# Side-chain replacements in a minibinder against a HotDog ACOT-type protein

The target was a HotDog ACOT-type domain-containing protein from Acidobacteriota.

Target sequence, possibly a single domain: MLISREMVLNMDIALNEAMFGGDMMARMDKVAGITASLMSRNRRFLTLKVSELCFHSPVRAGEIIEFFATIARQGNTSMTLQINVQVYEPVSDLRRDVTSGEFVMVAVDEALRPEPILWKPDMVQAAAGTHDGPPGLRADRS

Starting minibinder, 63 residues: SAAESVAKFLAGESGREAVRALFRDHADGPAFRKEMINALREIAKNGTPKQRENARKVLAEVQ

Here is the predicted structure of the unmutated complex.
Amino acid sequence: MLISREMVLNMDIALNEAMFGGDMMARMDKVAGITASLMSRNRRFLTLKVSELCFHSPVRAGEIIEFFATIARQGNTSMTLQINVQVYEPVSDLRRDVTSGEFVMVAVDEALRPEPILWKPDMVQAAAGTHDGPPGLRADRS
Amino acid sequence: SAAESVAKFLAGESGREAVRALFRDHADGPAFRKEMINALREIAKNGTPKQRENARKVLAEVQ
Repeated sequence: MLISREMVLNMDIALNEAMFGGDMMARMDKVAGITASLMSRNRRFLTLKVSELCFHSPVRAGEIIEFFATIARQGNTSMTLQINVQVYEPVSDLRRDVTSGEFVMVAVDEALRPEPILWKPDMVQAAAGTHDGPPGLRADRS
Repeated sequence: SAAESVAKFLAGESGREAVRALFRDHADGPAFRKEMINALREIAKNGTPKQRENARKVLAEVQ
């Protein structure tokens, strides 16, 4: 499911690749939070990044990055999200993989204690259907 | 990294409860549990005093 789309600016990559990697992680974390808020009626989540980032290619200014999310696991108080980042190249009209990661989101109350997730069935189904339903059918995607 | 993310949780008692809840939700997930235990061990060595204390408490419960 497409969650967000943004243009890469010169200030995002002017420093070095190491700082750009940190910027990408911050964006993916935000996308994970948006996704959890779309999938449920819970107000608060704590984010845990679990999987290692796998960079396929660098990102340059003027390119458009697209963030996709699927639900990999539904727990009682947590969800596991697969976040995939692609570049759209406007001139060539082509897409390429940039990075991906798994994020575990924990639903919490105002005291930051774990609470049950109140799922939105239609939204959960939409996120599962984008990537085949069961993750096993798409296990070769990075 | 996973250790950096877990360290943020372990600054307080509520975050410790959140990590415990993750172990319960992943009772049948040996790969996830292994990664979490490895992250907790790293924090127990290299974290702040509060993070180390919380990491050791969780490890004692899940090992």

Every structure and effect on binding described here came from computation, not experiment.

## The target's L48 strand and the loop around L112

The first candidate carried G12L, at a binder loop glycine with no steady target contact. The predicted result was a loss in affinity. No reliable pose emerged, so contacts could not explain it, although the loop may need a backbone shape that glycine adopts easily.

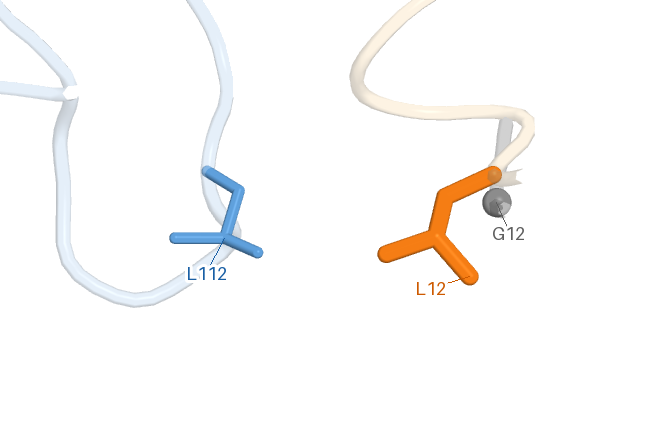
G12L near target L112, with the old side chain gray, the new one orange and the target blue. Here and below, any dashes link polar atoms that lie close in one sampled model; only those that persist from model to model count as bonds in the text.

F32W enlarged a ring in the binder's third helix that rested on target V50. In the model, this made the binder far less sticky. The complex was uncertain, but tryptophan may have been too bulky for the space.

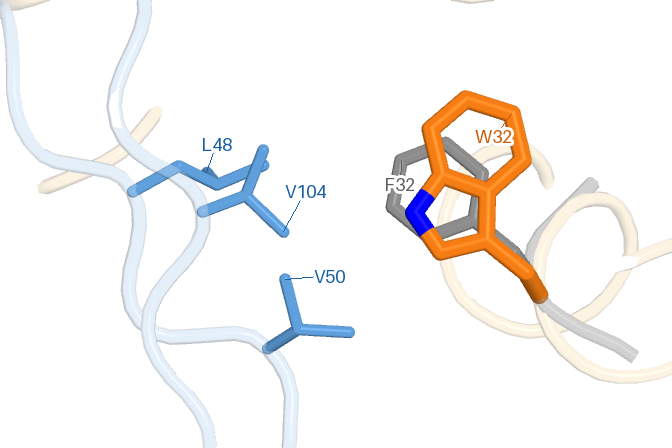
F32W, laid onto the parent's pose, with target L48, V50 and V104.

S5D replaced a first-helix serine that touched target L48 and hydrogen-bonded to the backbone of K49. By the calculation, it appeared to compromise binding. The binder could not be placed reliably. Aspartate normally cannot donate a side-chain hydrogen bond, and its charge may have suited the neighboring leucine poorly.

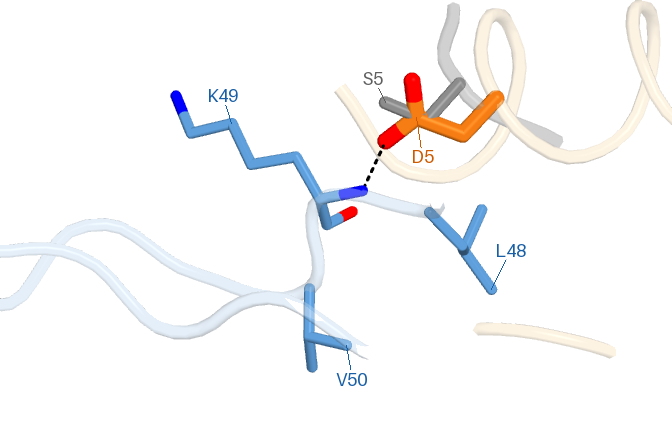
S5D beside target L48, K49 and V50.

The next candidate paired S1R, at a residue grazing target K49, with A21V, at a second-helix alanine lying against target P114. The computed verdict was strongly destabilizing for binding. No dependable pose was found. Valine might have crowded the proline, but neither replacement was tested alone.

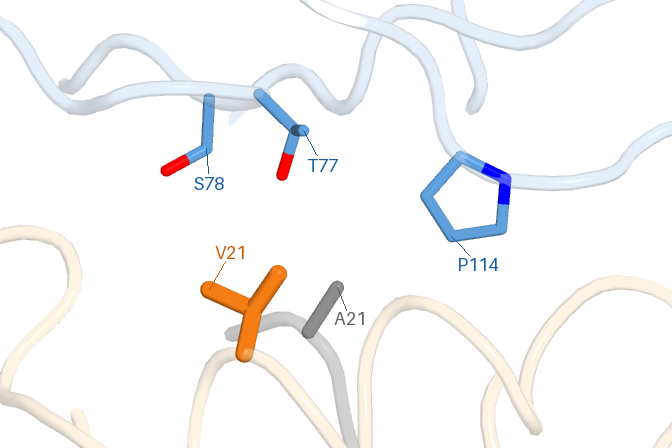
A21V, laid onto the parent's pose, with target T77, S78 and P114.

S5T and A18L came together. Binder S5 met target L48 and the K49 backbone, while A18 only just reached target V106 and P114. The predicted effect was highly favorable for binding, and this candidate became the parent sequence.

Binder L18 now lay against target L46 and P114, while T5 kept the L48 contact without the hydrogen bond. Elsewhere, binder S14 gained target R113 and F32 gained V104, while binder A2, V6 and F9 lost their packing against V50, L48 and T47, respectively. Filling a nonpolar gap at position 18 was a plausible cause, though the two replacements were not separated.

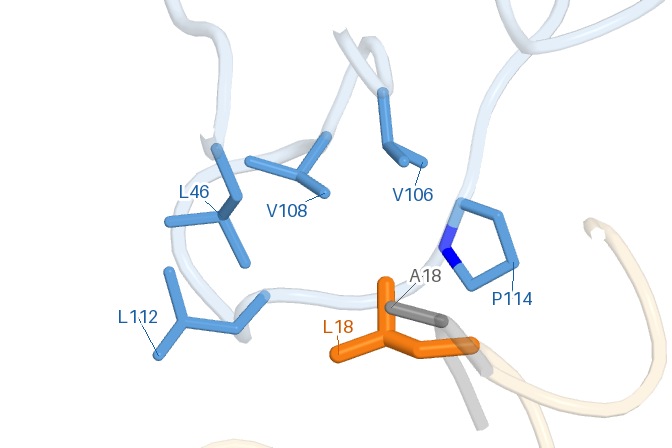
A18L among target L46, V106, V108, L112 and P114.

## The nonpolar surface around target V50 and V106

E35M replaced a third-helix glutamate that brushed target V50. The prediction read as a gain in affinity, and M35 joined the parent sequence. Methionine settled against V50, while binder M36 loosened its contact with target L48. A flexible, uncharged side chain probably suited the valine better than a carboxylate, which prefers water.

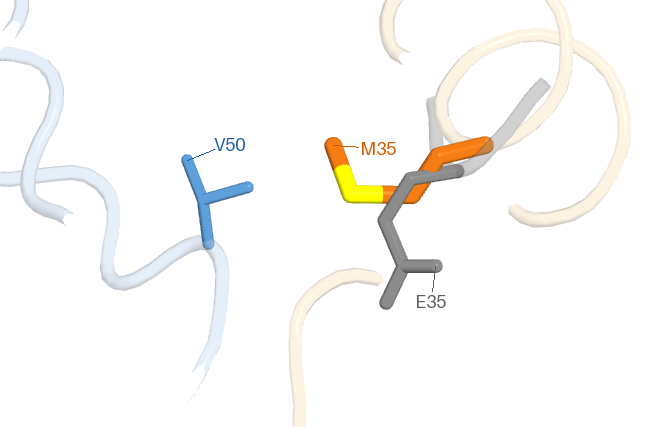
E35M beside target V50.

L22S put a small polar residue in place of a second-helix leucine that leaned on target V106. The modelled binder became much less sticky. It had no well-defined pose, possibly because serine could not cover the nonpolar surface beneath the leucine.

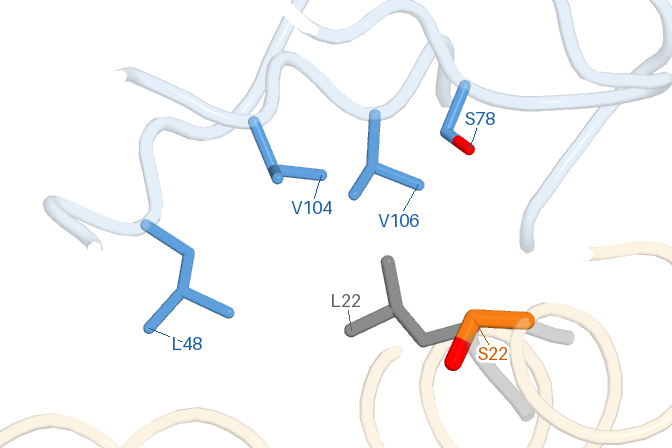
L22S, laid onto the parent's pose, with target L48, S78, V104 and V106.

F32D removed a ring that, in this parent sequence, touched target L48, V50 and V104. As computed, binding appeared severely compromised. No trustworthy complex resulted. Aspartate probably offered too little surface and brought a charge that those side chains could not balance.

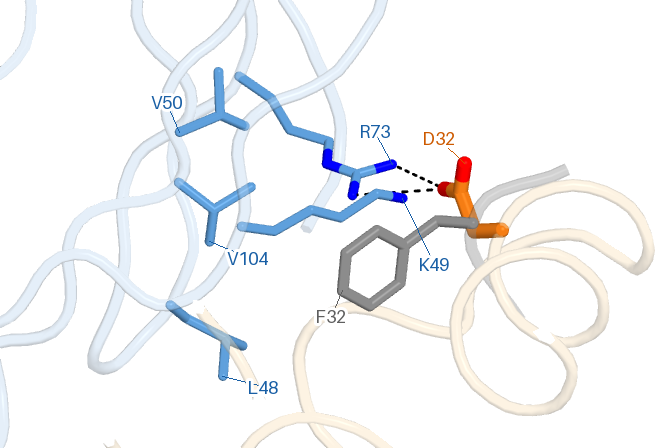
F32D with target L48, K49, V50, R73 and V104.

One candidate combined F9R, L22K and G29Q. Binder F9 had covered target L46 and L48, L22 had met V106, and G29 had skimmed R73. The predicted verdict was heavily destabilizing for binding, and the pose was unresolved. Placing two positive charges on nonpolar surface was a likely cause, although the individual costs remained unknown.

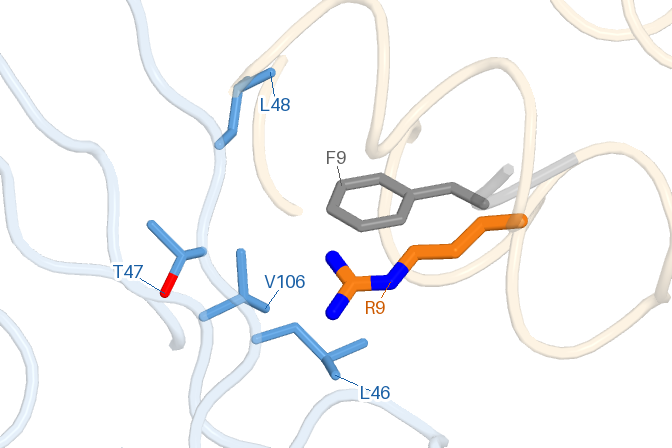
F9R, laid onto the parent's pose, with target L46, T47, L48 and V106.

## Around target L112 and R73

G12L was tried on the updated parent sequence, where the glycine still had no steady target contact. The computed effect was very unfavorable for binding. Again no convincing pose appeared, consistent with a need for glycine within the binder's own loop.

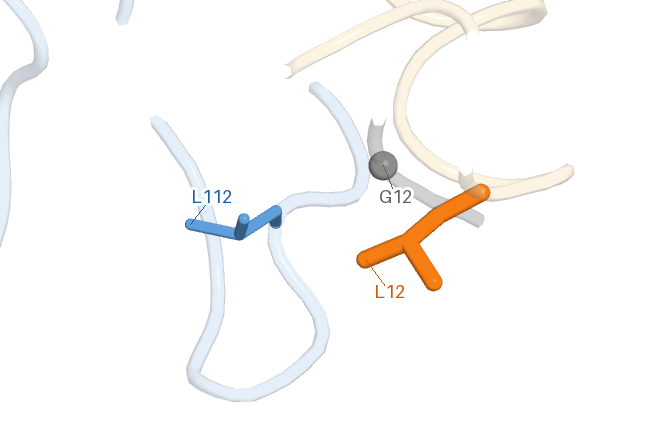
G12L in the updated parent sequence, near target L112.

G29I changed another loop glycine, which lightly touched target R73. The prediction pointed to a large loss in affinity. Isoleucine pressed against R73, while binder F32 lost target V50 and V104. Its branching next to the backbone may have strained the loop, but the contacts alone did not settle the cause.

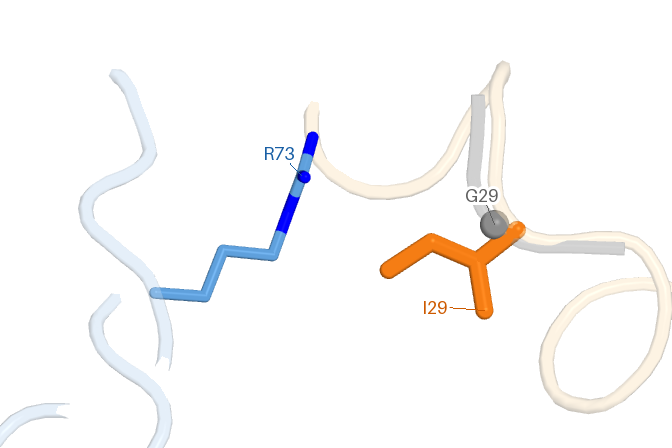
G29I beside target R73.

E17D, H26F and M36I were made together. Binder E17 had rested on target R113 and P114, H26 on R73 and V104, and M36 marginally on L48. In the model, the binder was rendered far less sticky and had no clear placement. Shortening the acid, losing histidine's polar nitrogens or adding a branch at position 36 could each have contributed.

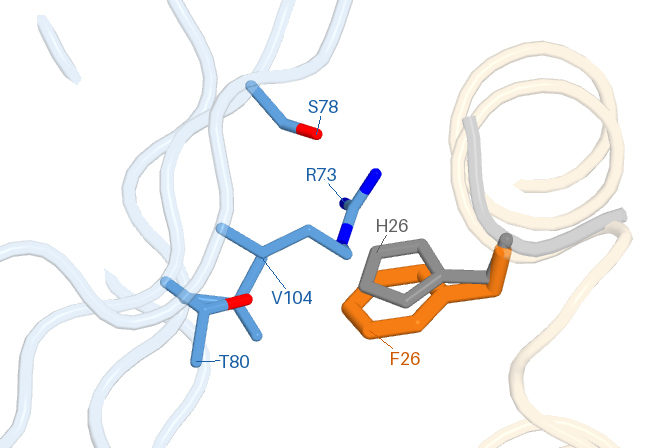
H26F among target R73, S78, T80 and V104.

## The target strands bearing L46 and V106

L22A trimmed the leucine facing target V106. According to the calculation, this appeared to compromise binding badly, leaving no reliable pose. Alanine is nonpolar and favors helices, so its shared outcome with serine suggested that leucine's bulk mattered, whether to the interface or the binder's fold.

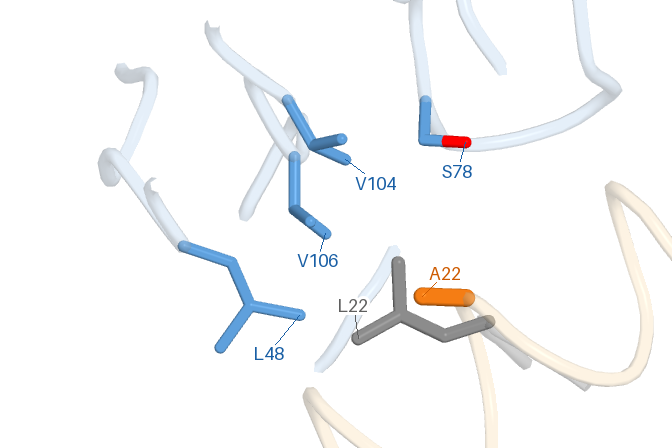
L22A with target L48, S78, V104 and V106.

F9N and M36Q introduced two amides, replacing the ring on target L46 and L48 and the methionine at the edge of L48. The modelled verdict was sharply destabilizing for binding. The arrangement was uncertain, but losing nonpolar surface at either position could have been responsible.

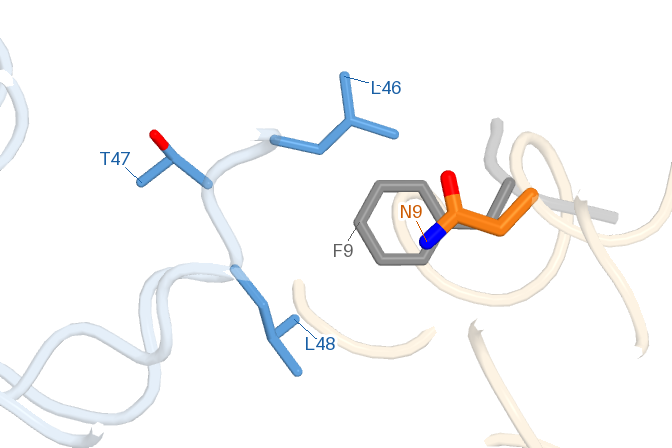
F9N, laid onto the parent's pose, with target L46, T47 and L48.

Next came T5S, L18I and G29D. Binder T5 had touched target L48, L18 had met L46 and P114, and G29 had grazed R73. The predicted effect was favorable for binding, and all three entered the parent sequence.

Binder S5 recovered its hydrogen bond to the target's K49 backbone, and I18 reached V106 as well as L46 and P114. D29 still only grazed target R73, without a salt bridge. Binder A2 gained a backbone-to-backbone hydrogen bond with target K49, F9 regained T47, and S14 bonded to the L112 backbone. The added hydrogen bonds and isoleucine's fit may have helped, but no replacement was isolated. Binder F32 lost target V50 and V104 here too, so that loss was a doubtful explanation for G29I.

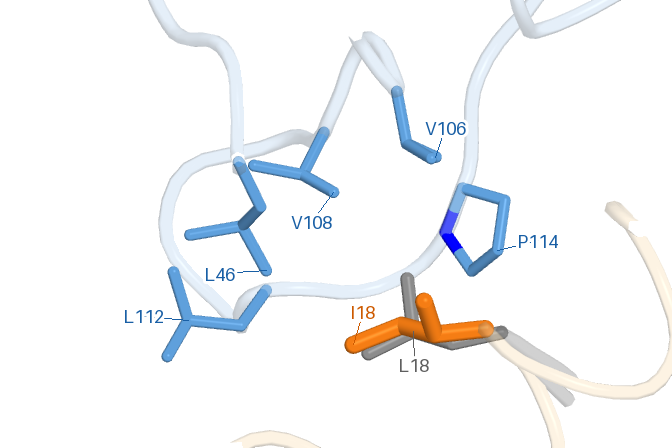
L18I among target L46, V106, V108, L112 and P114.

## The target loops at N76 and R113

D25V was paired with M35S. Binder D25 had nestled against target G75 and N76, hydrogen-bonding to the backbones of N76, T77 and S78 and the hydroxyls of the latter two. Its own backbone bonded to target R73, while binder M35 covered V50. The computed reading was a steep loss in affinity, with no credible pose. Valine's side chain cannot form hydrogen bonds, which probably mattered, though shrinking M35 may have added to the cost.

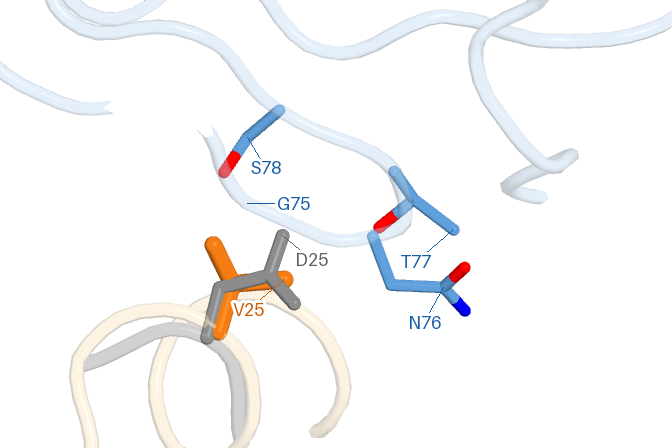
D25V, laid onto the parent's pose, with target G75, N76, T77 and S78.

Another candidate carried E17L, D29Q and A31V. Binder E17 had lain along target R113 and P114, D29 had brushed R73, and A31 had no lasting contact. The binder was predicted to be about as sticky as before, and the parent sequence was retained. L17 kept the same partners, Q29 rested on target R73, V31 made no steady contact, and binder L22 gained target L48. These positions seemed tolerant of the changes, unless opposing effects cancelled.

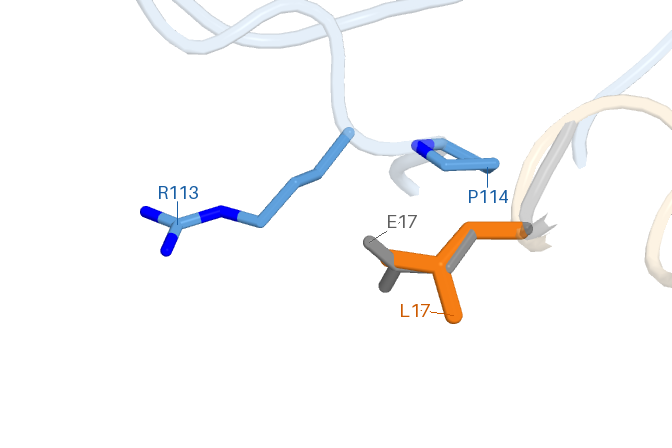
E17L beside target R113 and P114.

## The whole interface

The best design came from the T5S, L18I and G29D candidate. It differed from the start by A18I, G29D and E35M, had a confidently modelled interface, and was predicted to bind far better.

Final sequence: SAAESVAKFLAGESGREIVRALFRDHADDPAFRKMMINALREIAKNGTPKQRENARKVLAEVQ

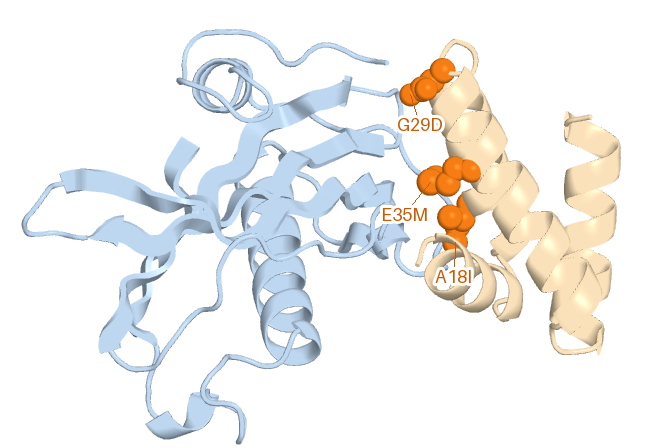
The final complex, with the target pale blue, the binder pale orange and side chains that differ from the start as orange spheres.

The predictions favored nonpolar coverage of the target's strands and adjoining loops: binder F9 on target L46 through L48, I18 between L46, V106 and P114, L22 on V106, F32 on L48, and M35 on V50. Single replacements supported leucine at 22, phenylalanine at 32 and methionine at 35, whereas the evidence for positions 9 and 18 came from combinations.

They also favored small polar side chains that bond to the target's backbone: binder S5 at K49, S14 at A111 and L112, and D25 at N76 through S78. Binder D28 supplied a salt bridge to target R73, although neither it nor S14 was varied.

The changes to avoid in the binder, by these predictions, were shrinking L22, tryptophan or aspartate at 32, aspartate at 5, leucine at 12 and isoleucine at 29. Combinations that made position 9 polar or removed D25 were also strongly disfavored.